Mutating a nanobody against a Streptomyces ATPase domain protein

The target is a histidine kinase/HSP90-like ATPase domain-containing protein from Streptomyces: MRIAAPLKARDARAEVSRLLAGVAGERCVNDALLVVSELISNADRHGGGLREFAAGVEDGHLWLEVADHSEVLPESAAHDPLVPGGFGWSLVRRLSAEARIRPWTAGDGPGKTIVVSLRLE

The starting nanobody, numbered sequentially like the target, is: EVQLVESGGGLVQPGGSLTLSCAASGSTSRILYMAWYRQAPGKKRELVAGITRRGIANYMDSVKGRFTISRDNAKNSVYLQMNSLRAEDTAVYYCAAEEMVPPDTDEEIIYWGQGTLVTVSS

All structures and binding effects here are computed rather than measured, and may be mistaken.

1. Could Tyr33Phe cost the binder some of its grip? No, the predicted grip stays about as before. Either ring at this CDR1 position rests against target Arg102, which suggests that the hydroxyl is dispensable. The starting design remains the running best.

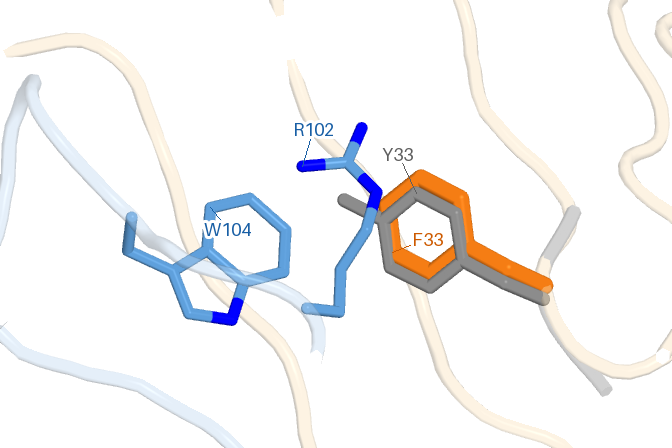
Tyr33Phe beside target Arg102 and Trp104, with the old side chain gray, the new one orange and target residues blue. Dashes in these pictures mark polar contacts in a single prediction; some don't hold up in repeat predictions, and the text doesn't count them.

2. Are Arg54Phe and Pro103Val together bad news for binding? No, they are predicted to be good news. In CDR2, Phe54 gives up a salt bridge to target Glu58 but lies against that residue and target Ala55, Gly56, Trp63 and Glu65. In CDR3, Val103 adds contacts with target Arg100 and Ile101, plus a backbone hydrogen bond to target Ala99, plausibly using the amide hydrogen that proline lacks. Neither mutation can be credited alone, and both enter the running best.

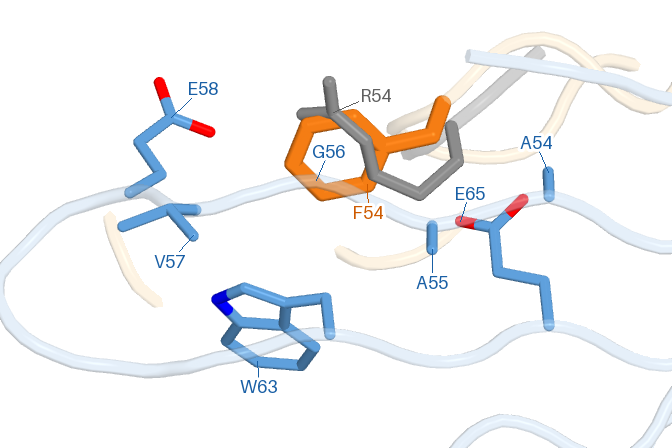
Arg54Phe with target Ala54 through Glu58, Trp63 and Glu65.

3. Does Arg53Tyr help or hurt? It hurts predicted binding. In CDR2, Arg53 forms salt bridges with target Glu58 and Asp59 and a backbone hydrogen bond to target Glu65, whereas tyrosine merely leans on Glu58. This acidic patch appears to prefer a positive partner, and Arg53 stays.

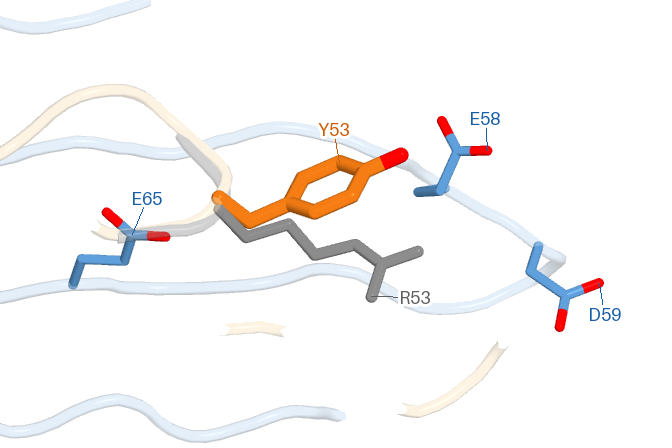
Arg53Tyr with target Glu58, Asp59 and Glu65.

4. Does Tyr59Glu rate as positive, negative or null for affinity? Negative, by prediction. This CDR2 residue loses its backbone hydrogen bond to target Asp108 and only grazes target Thr105. An acid may be unwelcome near that aspartate, and the candidate is dropped.

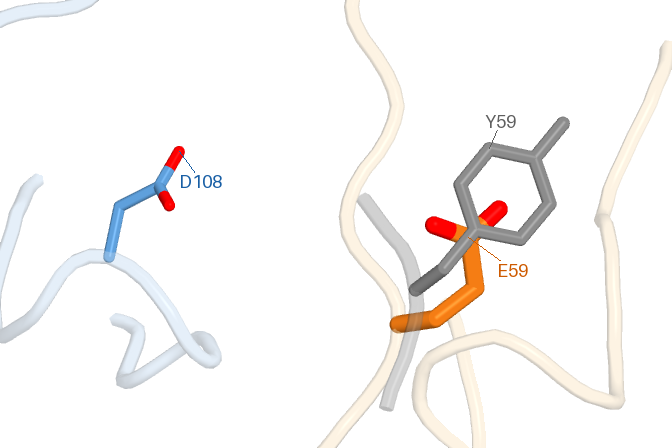
Tyr59Glu with target Asp108.

5. Is Phe54Gly an improvement or a regression over the running best? It is a regression in modelled binding. Glycine keeps the backbone hydrogen bond to target Glu65 but loses all the ring's packing, including that against target Gly56 and Trp63. Covering this strand surface seems to matter, so Phe54 is kept.

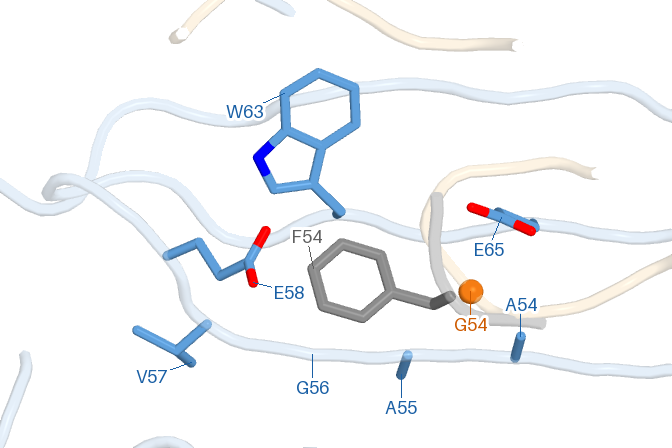
Phe54Gly with target Ala54 through Glu58, Trp63 and Glu65.

6. Could Leu32Ile combined with Phe54Gly loosen the binder's grip? Yes, the predicted grip loosens. In CDR1, Ile32 retains contact with target Arg100 and Val115 and also reaches target Trp63, but this apparently cannot make up for the missing ring at binder position 54. Neither mutation is kept.

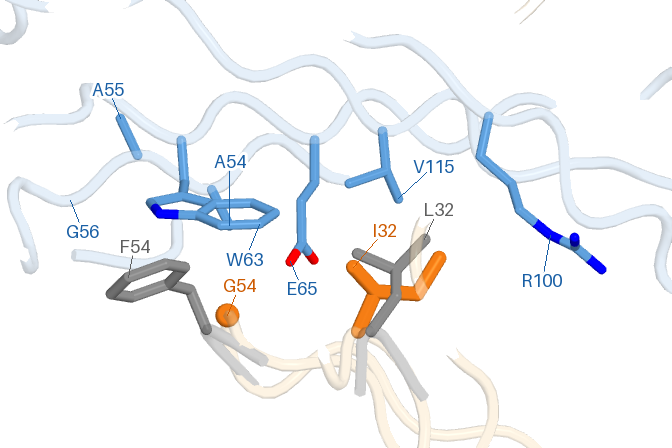
Leu32Ile and Phe54Gly with target residues including Gly56, Trp63, Glu65, Arg100 and Val115.

7. May I ask whether Phe54Gly with Glu108Pro is bad news for binding? Yes, it is predicted to be very bad news. The ring's packing disappears again, CDR3 position 108 loses its faint contact with target Arg100, and binder Val103 stops packing against target Ala99. The drop exceeds that for Phe54Gly alone, so proline may add a cost by constraining the loop. Both mutations are discarded.

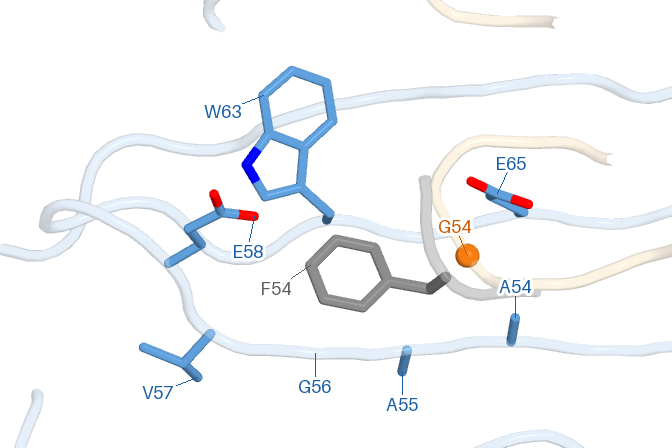
Phe54Gly with target residues including Ala55, Gly56, Glu58, Trp63 and Glu65.

8. Does Asn58Arg help or hurt? Neither, as predicted binding is about level. This CDR2 residue still meets target Trp104, and gains a salt bridge to target Asp108 and a hydrogen bond to the backbone of target Gly109. It also brings positive charge close to target Arg51, which may cancel the gains. Asn58 stays.

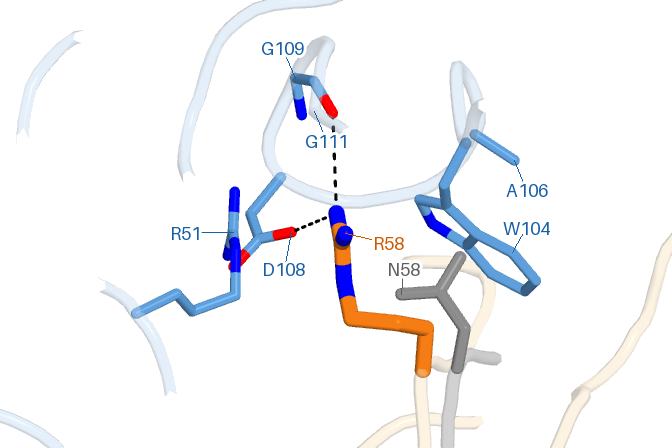
Asn58Arg with target residues including Arg51, Trp104, Asp108 and Gly109.

9. Is Ile109Pro positive, negative or null for affinity? Most likely null, according to the prediction. Neither side chain at this CDR3 position makes lasting contact with the target, and the shifts elsewhere seem to add up to little. The running best is unchanged.

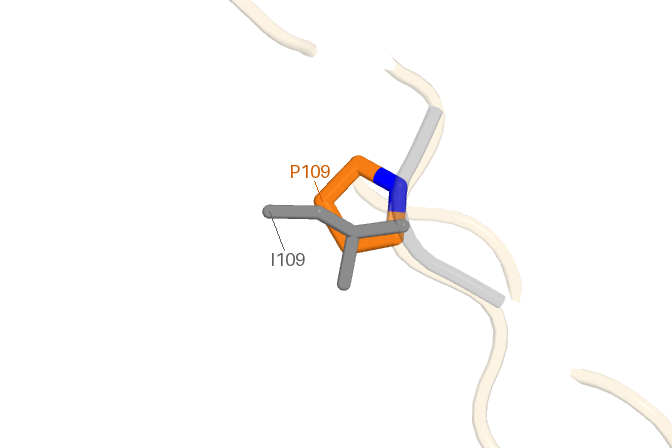
Ile109Pro, with no target residue near enough to draw.

10. In terms of binding, is Glu99Leu an improvement or a regression? Neither; it is predicted to perform on par. The CDR3 glutamate only brushes target Arg100, and leucine finds no stable partner, so there seems little to lose or gain. The binder keeps Glu99.

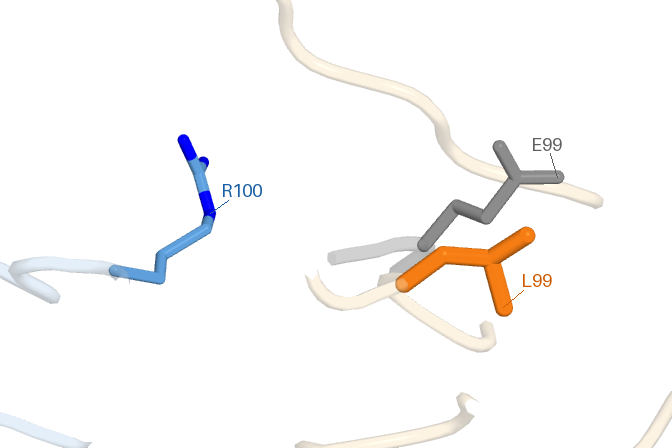
Glu99Leu with target Arg100.

11. Could Leu32Asn cost the binder some of its grip? No, the predicted grip tightens. Asn32 lets go of target Arg100, stays against target Val115, and adds packing with target Trp63 and a hydrogen bond to target Glu65. Nearby, binder Arg30 gains contact with target His61 and Trp63. The amide probably suits this spot because it can donate a hydrogen bond to the acid, which leucine cannot. This candidate becomes the running best.

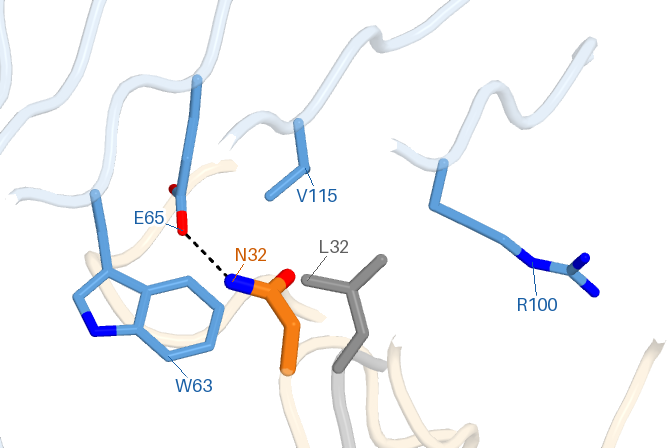
Leu32Asn with target Trp63, Glu65, Arg100 and Val115.

12. Is pairing Phe54Trp with Glu98Arg bad news for binding? Yes, predicted binding is far worse. The candidate cannot be placed reliably on the target, so its contacts offer no explanation. Reversing the charge of binder Glu98 in CDR3 would presumably break its salt bridges to target Arg100 and Arg102, and tryptophan may be too large, but the effects cannot be separated. Neither mutation is kept.

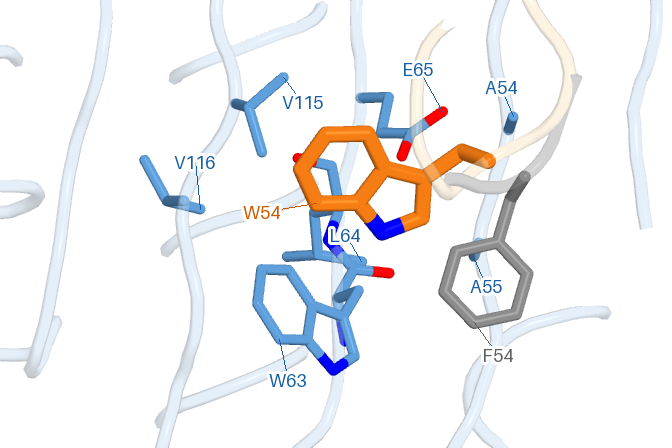
Phe54Trp laid onto the earlier design's pose, with target residues including Ala54, Ala55, Trp63, Glu65 and Val115.

13. Does Tyr59Trp help or hurt? Neither, in the modelled binding. A backbone hydrogen bond to target Gly107 replaces the one to target Asp108. Taken with Tyr59Glu, this suggests that either aromatic residue keeps the binder's backbone against this target loop, while an acid does not. Tyr59 stays.

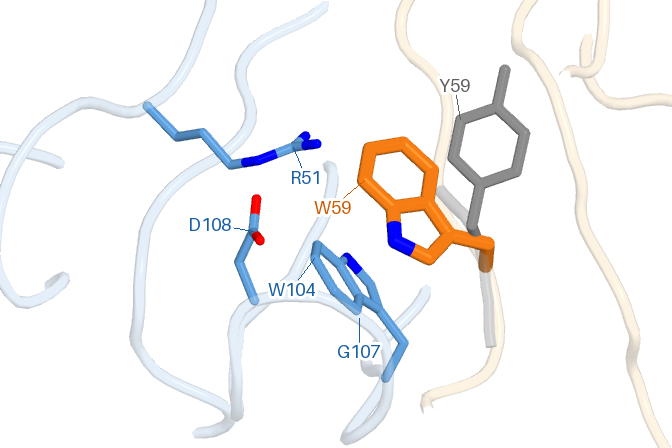
Tyr59Trp with target Arg51, Trp104, Gly107 and Asp108.

14. How does Ile56Glu rate for affinity: positive, negative or null? Strongly negative, by prediction. In CDR2, Ile56 nestles against target Glu52, Phe53, Ala54, Glu65 and Ala67. Glutamate gains a salt bridge to target Arg51 and a hydrogen bond to target Thr113, but sits close to both of those target acids. Repulsion and lost packing probably outweigh the new bonds, and the candidate is dropped.

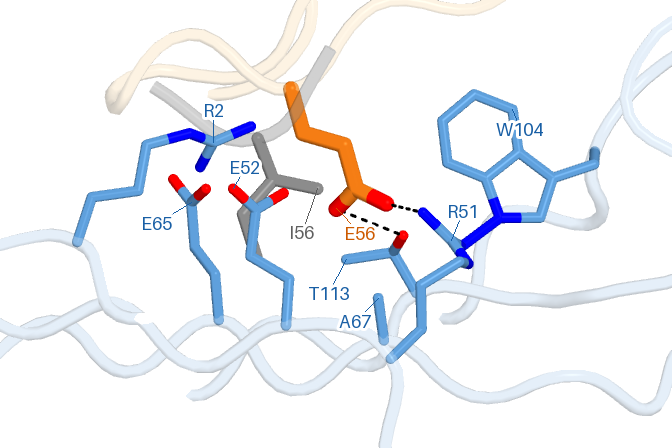
Ile56Glu with target residues including Arg51, Glu52, Glu65, Trp104 and Thr113.

15. Is Ile56Phe an improvement or a regression over the running best? It is a large regression in predicted binding. The ring keeps isoleucine's partners and adds target Arg2, Trp104 and Thr113. However, binder Arg30, Arg53 and Phe54 lose packing with target Trp63, Glu58 and Ala55, respectively. The extra bulk may unseat the surrounding interface, and Ile56 stays.

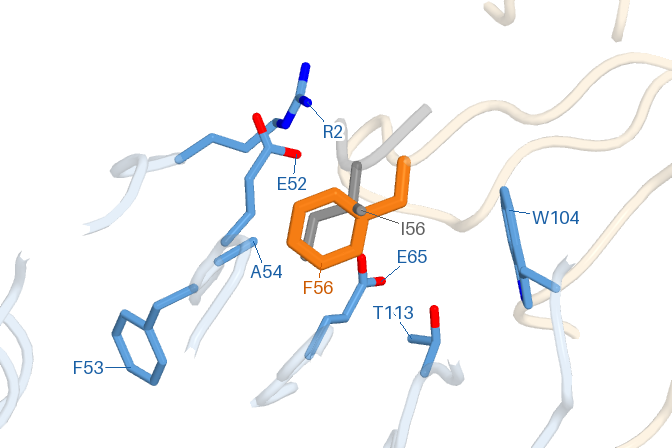
Ile56Phe with target Arg2, Glu52, Phe53, Ala54, Glu65, Trp104 and Thr113.

The best design overall is candidate 11, which carries Leu32Asn, Arg54Phe and Pro103Val and is predicted to bind far better than the start: EVQLVESGGGLVQPGGSLTLSCAASGSTSRINYMAWYRQAPGKKRELVAGITRFGIANYMDSVKGRFTISRDNAKNSVYLQMNSLRAEDTAVYYCAAEEMVPVDTDEEIIYWGQGTLVTVSS

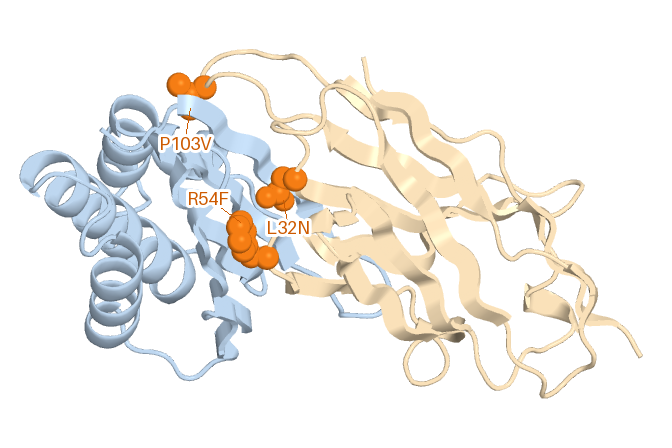
The whole final complex, with the target pale blue, the binder pale orange and the side chains that differ from the start as orange spheres.

The predictions favor a binder whose CDR2 fits closely over the target's strands. That means a positive Arg53 beside target Glu58 and Asp59, an aromatic Phe54 over target Gly56 and Trp63, and a medium-sized, nonpolar Ile56. They also favor an aromatic residue at binder position 59 and, in CDR1, a small hydrogen bond donor, Asn32, facing target Glu65.

In the favored CDR3, Met100 and Val103 pack around target Ala99, while the binder's acidic Glu98, Asp104 and Glu108 meet the target's Arg93, Arg100 and Arg102, although none of these binder positions is tested alone.

The predictions disfavor acids at binder positions 56 and 59, a bulky ring at 56, tyrosine at 53 and glycine at 54, especially alongside proline at 108. They also disfavor Phe54Trp combined with Glu98Arg. Added contacts seem to bring no benefit when they put like charges together or disturb neighboring residues.